# Reshaping an antibody Fv against a Nitrincola STAS domain protein

The starting design is an antibody Fv that sits against a largely helical face of its target, a STAS domain-containing protein from Nitrincola.

Target sequence: MSKAEAGIQVIPVAGDLLFSTVVEKRAALLSQIKQFQGPCQLDFSAVGRVDSSALSLWFCCERLALAKGIELTAINTPEDLLAIARLVGVEENLH

Starting design: VH: QVQLQQSGPGLVKPSGTLSLTCAVSGASVSDIEYLSWVRQSPGRGLEWIGGILRTGLTLYSPSLKSRVTMSVDQPKNQFSLHLTSVTAADTAVYYCARNDDGIEYWGQGTLVTVSS VL: DIQLTQSPSSLSVSVGDRVTITCRASQAEFMLIAWYQQKPGKAPKLLLYATSKLASGVPSRFSGSGSGTDFTLTISSLQPEDFATYYCQHLDDGFFFGGGTKVEIK

Computed backbone of the complex, before any changes:
Amino acid sequence: MSKAEAGIQVIPVAGDLLFSTVVEKRAALLSQIKQFQGPCQLDFSAVGRVDSSALSLWFCCERLALAKGIELTAINTPEDLLAIARLVGVEENLH
Amino acid sequence: QVQLQQSGPGLVKPSGTLSLTCAVSGASVSDIEYLSWVRQSPGRGLEWIGGILRTGLTLYSPSLKSRVTMSVDQPKNQFSLHLTSVTAADTAVYYCARNDDGIEYWGQGTLVTVSS
Amino acid sequence: DIQLTQSPSSLSVSVGDRVTITCRASQAEFMLIAWYQQKPGKAPKLLLYATSKLASGVPSRFSGSGSGTDFTLTISSLQPEDFATYYCQHLDDGFFFGGGTKVEIK
Repeated sequence: MSKAEAGIQVIPVAGDLLFSTVVEKRAALLSQIKQFQGPCQLDFSAVGRVDSSALSLWFCCERLALAKGIELTAINTPEDLLAIARLVGVEENLH
Repeated sequence: QVQLQQSGPGLVKPSGTLSLTCAVSGASVSDIEYLSWVRQSPGRGLEWIGGILRTGLTLYSPSLKSRVTMSVDQPKNQFSLHLTSVTAADTAVYYCARNDDGIEYWGQGTLVTVSS
Repeated sequence: DIQLTQSPSSLSVSVGDRVTITCRASQAEFMLIAWYQQKPGKAPKLLLYATSKLASGVPSRFSGSGSGTDFTLTISSLQPEDFATYYCQHLDDGFFFGGGTKVEIK
């Protein structure tokens, strides 16, 4: 089985991104990103509610991608998450 | 400095509800990007309580989430904090704040003492 | 929970000194810090956000840097109006504040 795959891997993010849920969801996403050697996209289209912990999920994934030398982008980012990102001055990072 | 004016009682009995209001001038509360509450005490220092984004999303400190609510009153151009089941540990100076257009403004602060 | 430890807890300094204040996070979960200035009897004032971005109206002698768990606020040449207490704030899970660093006249 080849470990190197070309193309962009789209990784769905679903459900609520809250203090009570984010640790499990972040761990699952980090595990998925570890498996890939090419560009990844987090697809937020199925995300429900968010709180301030949702940004930590993104930046943990971004740190891992940077360490692996792969590109990570966000698509379908919820308006509430963009509003939190704007508040703390990092909205541009979630595009 | 008079863009946020706080009001509310400075003395609350244990197990009661702390209620504070922040009146906004110079902008509509519905147009402000972020409205928040922060408290400060000698024992805890500065502590973020929560805030309301223009999207309507409310954010609460995890340690206070079960006891705190915040709301916006558009007709009065005010926003409010309610903290239930208070104890002496909730004695602090409470500040409201707003962040809009990259500028952050703070209210004058209200000392709330929780005592019999 | 993420804890922020500021050091030193206080500084005795003179006008014109270069001042460096450190904020250390217990975990490197989130990389963004805000810095606040507070004078006695006044509300805090935002100086920097997103680790290094200067807030509106803040003099350029203030700067911020850092990554991982270690962040700094620097005042390149202290002015008389800079004697105050400085707080860092972590901008993720619960927006936690550090314990403060008091900058006072020598």

All structures and binding outcomes here come from computer prediction rather than measurement. Numbering is sequential along each chain, without an antibody numbering scheme. Binder residues are marked VH or VL, and unmarked residues belong to the target.

VH Tyr34, VH Asn99 and VL Phe95 gather around Leu87, while CDR-H2 lies along Asp80, Ala83 and Ile84. The light chain also covers Val88, Gly89 and Val90 and reaches across to Cys60 and Arg63.

## 1. VL A28G

VL Ala28, in CDR-L1, only grazes Arg63. Is replacing it with glycine favourable or unfavourable for binding?

Neither: the prediction is neutral, and the starting design stays. The glycine has no lasting contact with the target, and the lost methyl group probably contributed little.

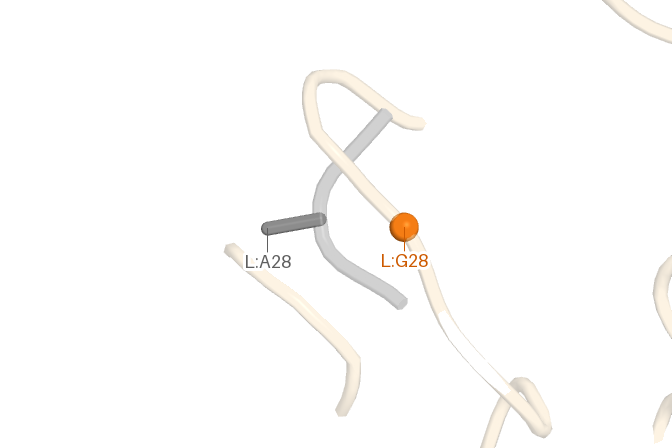
VL A28G, with no target residue near enough to draw; close-ups show old side chains in gray, new ones in orange and target residues in blue. Throughout, dashed lines are the polar contacts of just the one model drawn; the discussion ignores those that don't recur across predictions.

## 2. VH Y34L and VH N99G

VH Tyr34 in CDR-H1 and VH Asn99 in CDR-H3 both rest against Leu87. Can a mutant with leucine and glycine here out-bind the best design so far?

No, it is predicted to fall far short, and the model cannot place it reliably on the target. Shrinking both side chains may leave Leu87 poorly enclosed, though their separate effects are unknown.

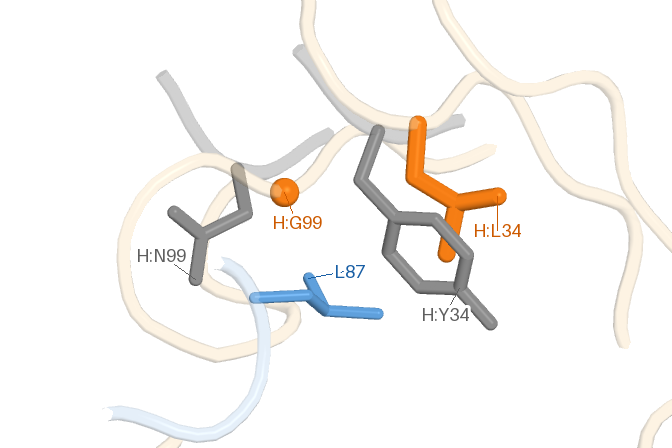
VH Y34L and VH N99G beside target Leu87.

## 3. VH L59N and VL F30Y

VH Leu59, in CDR-H2, lies against Asp51 and Ile84, while VL Phe30, in CDR-L1, brushes Arg63. How does this pair of mutations affect binding?

Predicted binding suffers badly, and no dependable complex emerges. Both mutations add polarity. An amide may be a poor neighbour for Ile84, or the new hydroxyl may lack room or a partner.

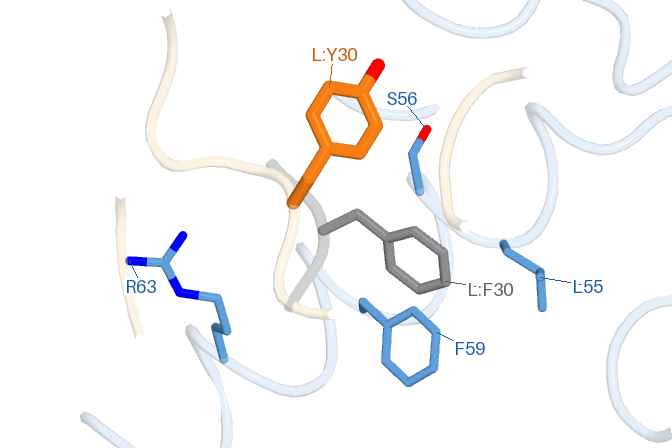
VL F30Y with target Leu55, Ser56, Phe59 and Arg63.

## 4. VH T55R

VH Thr55, in CDR-H2, hydrogen-bonds to Asp80. Could arginine be a favourable change here?

It is computed to be neutral and is not kept. VH Arg55 forms a salt bridge with Asp80 and leans against Glu79. Positive charge suits this acidic spot, but trading one polar link for another apparently brings no net gain.

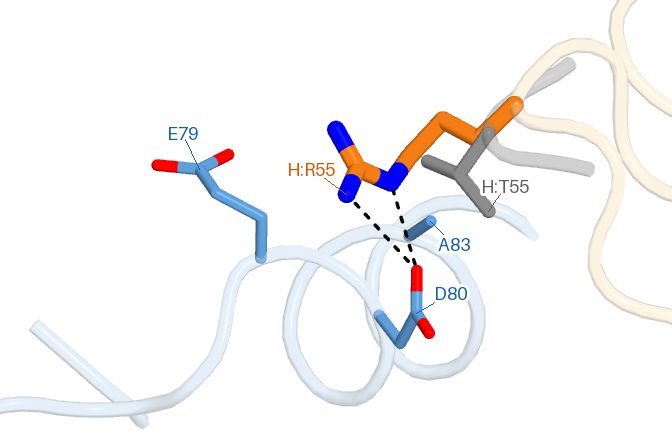
VH T55R with target Glu79, Asp80 and Ala83.

## 5. VH T55M

The same VH Thr55, hydrogen-bonded to Asp80, now becomes methionine. Is that favourable or unfavourable?

It is strongly unfavourable in the prediction, which leaves the binder's position uncertain. Length alone is an unlikely cause, since arginine is tolerated. Threonine and arginine can both donate a hydrogen bond to Asp80, and methionine's side chain cannot, which suggests that this position needs a donor.

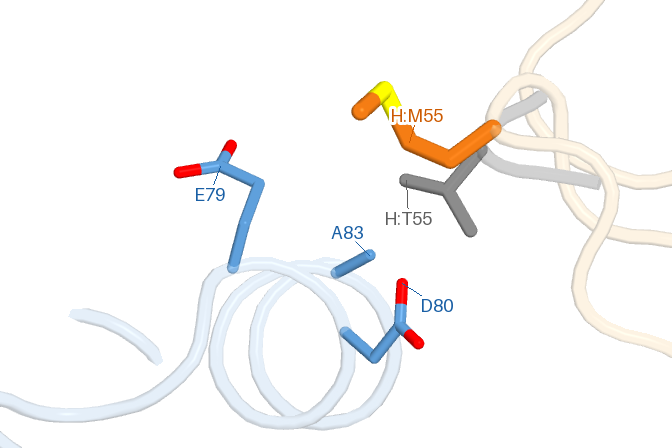
VH T55M with target Glu79, Asp80 and Ala83.

## 6. VH S28P and VH G102Q

Neither VH Ser28 in CDR-H1 nor VH Gly102 in CDR-H3 has a persistent target contact. Can this mutant out-bind the best design so far?

Yes, it is predicted to, and both mutations carry forward. VH Gln102 hydrogen-bonds to the backbone of Arg86 and Leu87, at the end of a helix, where free carbonyls often accept such bonds. That is a plausible source of the gain, but VH Pro28, though still without a contact, could help by stiffening its loop.

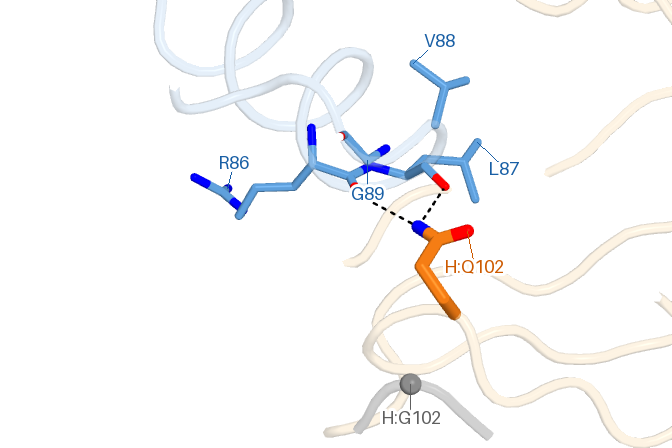
VH G102Q with target Arg86, Leu87, Val88 and Gly89.

## 7. VL K53S

VL Lys53, in CDR-L2, hydrogen-bonds to the backbone of Gly89. What does shortening it to serine do to binding?

Modelled binding is essentially unaltered, so the lysine stays. The serine loses the link to Gly89, while VL Leu32 gains contact with Val88. Either the hydrogen bond is worth little or the new packing offsets its loss.

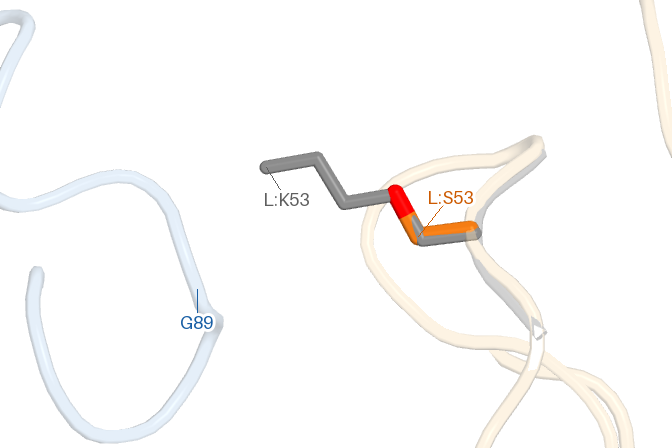
VL K53S beside target Gly89.

## 8. VH L53F

VH Leu53, in CDR-H2, now touches Ala83 and Leu87. Would phenylalanine be a favourable change?

Yes, predicted binding improves, and this mutant becomes the best design so far. VH Phe53 keeps those contacts and adds Ile84, so the larger ring probably covers this nonpolar helix face more fully.

The light chain shifts too. VL Leu32 trades Phe59 for Val88, VL Asp92 gives up Leu55 for a backbone hydrogen bond to Ser52, and VL Ala28 loses a backbone bond to Arg63.

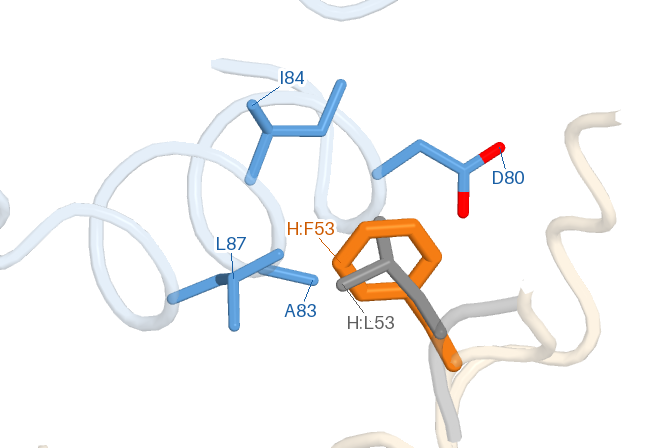
VH L53F with target Asp80, Ala83, Ile84 and Leu87.

## 9. VH N99V and VL M31R

VH Asn99 touches Leu87, whereas VL Met31, in CDR-L1, has no regular partner on the target. Is this pair favourable or unfavourable?

Neither, by prediction, and it is set aside. VH Val99 maintains the Leu87 contact. VL Arg31 meets Phe59 and forms a salt bridge with Glu62, but also approaches the positive Arg63. Attraction and repulsion may cancel, and nearby contacts are both gained and lost.

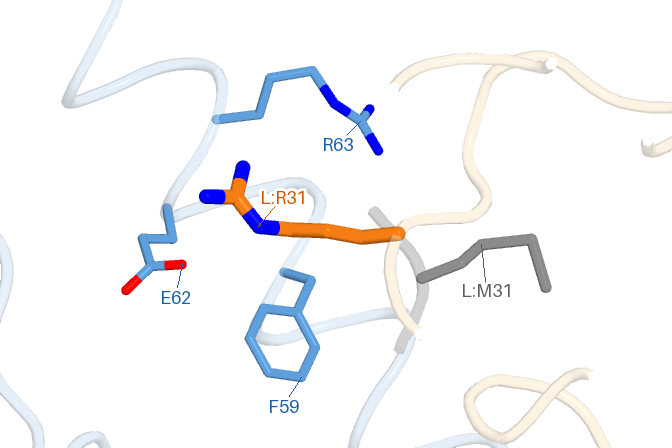
VL M31R with target Phe59, Glu62 and Arg63, the old binder laid onto the new pose.

## 10. VL D93S

VL Asp93, in CDR-L3, touches Phe19, bonds to Ser52 through its backbone and sits near the similarly charged Asp51. Can the serine mutant out-bind the best design so far?

No, the model has it tie, and the aspartate remains. VL Ser93 removes the charge conflict but only skims Phe19 and Ser52, and VL Asp92 loses its bond to Ser52. The relief from repulsion may be spent on these lost contacts.

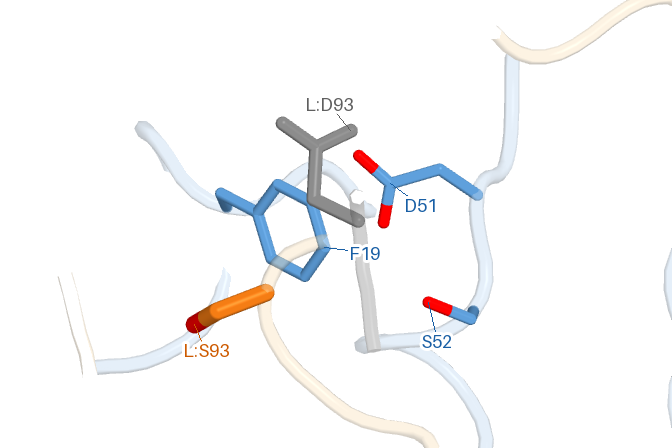
VL D93S with target Phe19, Asp51 and Ser52.

## 11. VH E33R, VH F53Y, VL F30R and VL D93E

VH Glu33, in CDR-H1, forms a salt bridge with Arg86, and VH Phe53 covers Ala83, Ile84 and Leu87. VL Phe30 lies on Ser56 and Phe59, and VL Asp93 adjoins Phe19, Asp51 and Ser52. What is the combined effect of these mutations?

Predicted binding deteriorates sharply, with no trustworthy arrangement of the complex. Reversing the charge opposite Arg86 is one suspect, as is making two packing rings more polar or charged. No single cause is isolated.

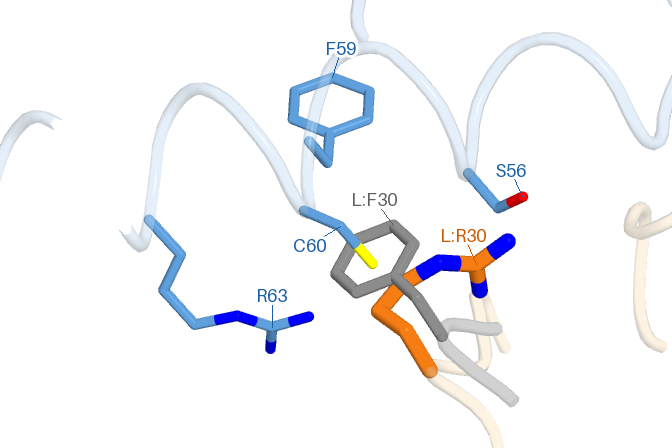
VL F30R with target Ser56, Phe59, Cys60 and Arg63, the mutant laid onto the earlier design's pose.

## 12. VH E33K, VH Y34S, VH F53Y and VH L59F

VH Glu33 pairs with Arg86, VH Tyr34 touches Leu87, VH Phe53 spans Ala83, Ile84 and Leu87, and VH Leu59 meets Asp51. Might this set be favourable?

No, it is computed to be much worse, and its placement is unreliable. As in the previous mutant, a positive charge would face Arg86 and a hydroxyl would join the nonpolar patch. Losing the ring of VH Tyr34, or crowding Asp51, could also matter.

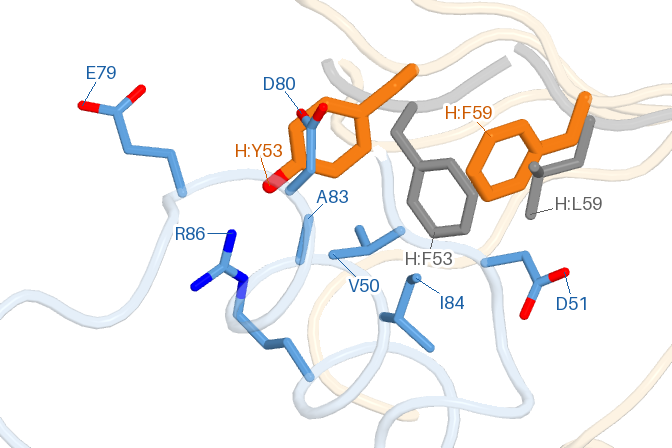
VH F53Y and VH L59F with target Val50, Asp51, Glu79, Asp80, Ala83, Ile84 and Arg86, the mutant laid onto the earlier design's pose.

## 13. VH N99V, VL E29D, VL M31R and VL D92F

VH Asn99 touches Leu87, and VL Glu29, in CDR-L1, now forms a salt bridge with Arg26. VL Met31 has no settled contact, while VL Asp92, in CDR-L3, bonds to Ser52 through its backbone. Are these mutations together favourable or unfavourable?

They are predicted to be favourable, and all carry forward. VL Phe92 keeps the Ser52 bond, lies against Phe19 and adds a backbone-to-backbone hydrogen bond with Ser53. VL Asp29 preserves the salt bridge, VH Val99 stays on Leu87, and VL Arg31 touches Arg63 despite their like charges. VL Ala28 regains its bond to Arg63, and VL Leu32 returns to Phe59.

Since VH N99V with VL M31R was neutral, the gain likely involves the other two mutations. Aromatic packing against Phe19 is an appealing explanation, but VL D92F is never tested alone.

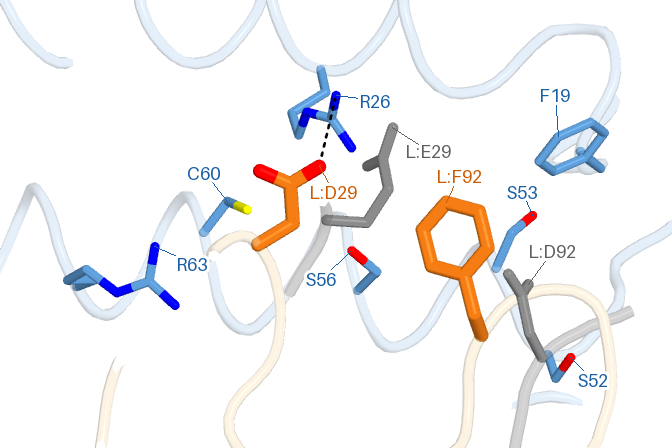
VL D92F and VL E29D with target Phe19, Arg26, Ser52, Ser53, Ser56, Cys60 and Arg63.

## 14. VH Y34I, VH L59S, VL A28Y and VL D93W

VH Tyr34 touches Leu87 and VH Leu59 touches Asp51. The backbone of VL Ala28 bonds to Arg63, and VL Asp93 rests on Phe19. Can this mutant out-bind the best design so far?

No, it is expected to bind far less well, and the model finds no convincing fit. Smaller VH side chains may leave gaps while bulky VL rings crowd the target, but there are no reliable contacts to settle the matter.

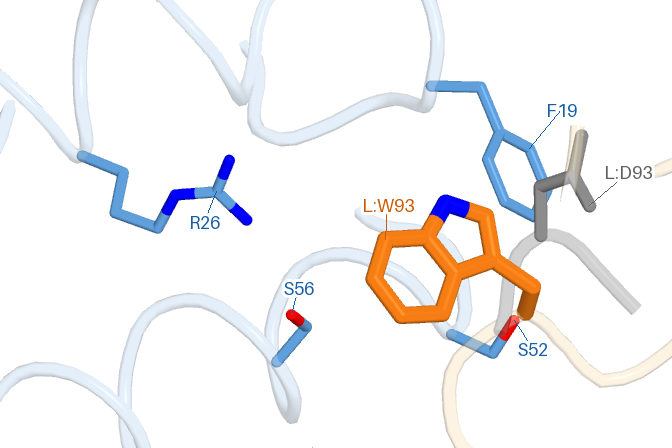
VL D93W with target Phe19, Arg26, Ser52 and Ser56.

## 15. VH L59I and VL F95D

VH Leu59 meets Asp51, and VL Phe95, in CDR-L3, sits against Leu87 and Val88. How do isoleucine and aspartate in their places affect binding?

Predicted binding drops steeply, and the pair is discarded. VH Ile59 retains Asp51 and adds Ile84, but VL Asp95 makes no stable contact. VL Phe92 also loses its Phe19 contact and Ser52 bond, and VL Ala28 its Arg63 bond. Putting a charge in place of a ring beside nonpolar residues is the likelier cause, although it is not tested separately.

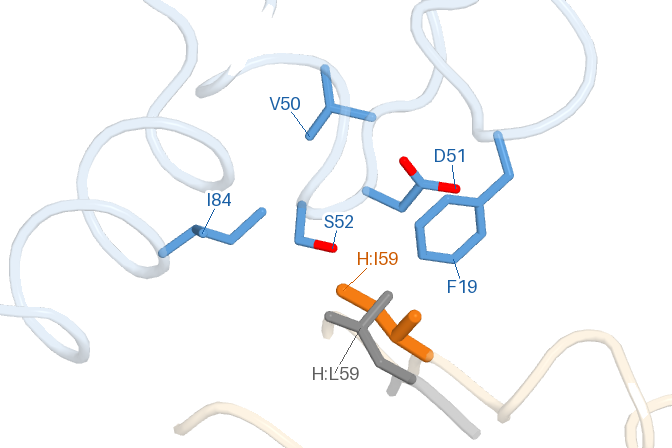
VH L59I with target Phe19, Val50, Asp51, Ser52 and Ile84.

## What this target wants from a binder

The best design overall is mutant 13, which is predicted to bind far better than the start, with a confidently modelled interface. It carries VH S28P, L53F, N99V and G102Q, and VL E29D, M31R and D92F.

Final design: VH: QVQLQQSGPGLVKPSGTLSLTCAVSGAPVSDIEYLSWVRQSPGRGLEWIGGIFRTGLTLYSPSLKSRVTMSVDQPKNQFSLHLTSVTAADTAVYYCARVDDQIEYWGQGTLVTVSS VL: DIQLTQSPSSLSVSVGDRVTITCRASQADFRLIAWYQQKPGKAPKLLLYATSKLASGVPSRFSGSGSGTDFTLTISSLQPEDFATYYCQHLFDGFFFGGGTKVEIK

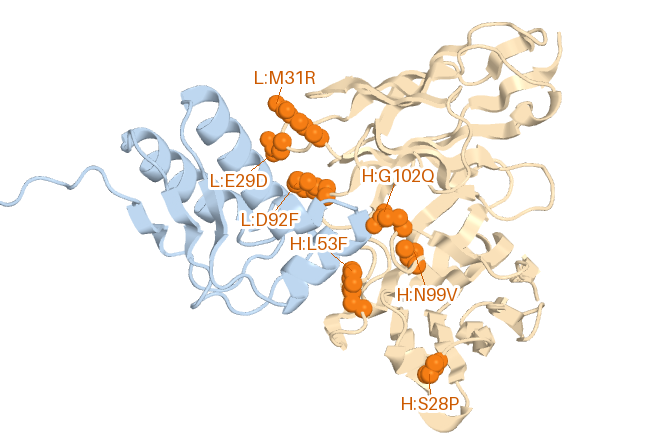
The whole final complex, with the target pale blue, the binder pale orange and side chains that differ from the start as orange spheres.

The predictions favour nonpolar, largely aromatic cover over Ala83, Ile84, Leu87 and Val88, supplied by VH Tyr34, VH Phe53, VH Val99 and VL Phe95. VH Phe53 is the only gain traced to a single mutation. The final design also sets VL Phe30 against Phe59 and VL Phe92 against Phe19.

Around this core, they favour matched polar partners: a hydrogen-bond donor at VH 55 for Asp80, VH Gln102 for the backbone of Arg86 and Leu87, VH Glu33 and VH Asp101 for the side chain of Arg86, and an acid at VL 29 for Arg26. VL 28, 53 and 93 each tolerate a smaller residue, without benefit.

Methionine at VH 55 is clearly disfavoured. The predictions also caution against positive charge at VH 33, smaller residues at VH 34, polar or charged replacements for the phenylalanines at VH 53, VL 30 and VL 95, and changes to VH Leu59. These warnings are less certain, because each rests on mutants with several changes at once.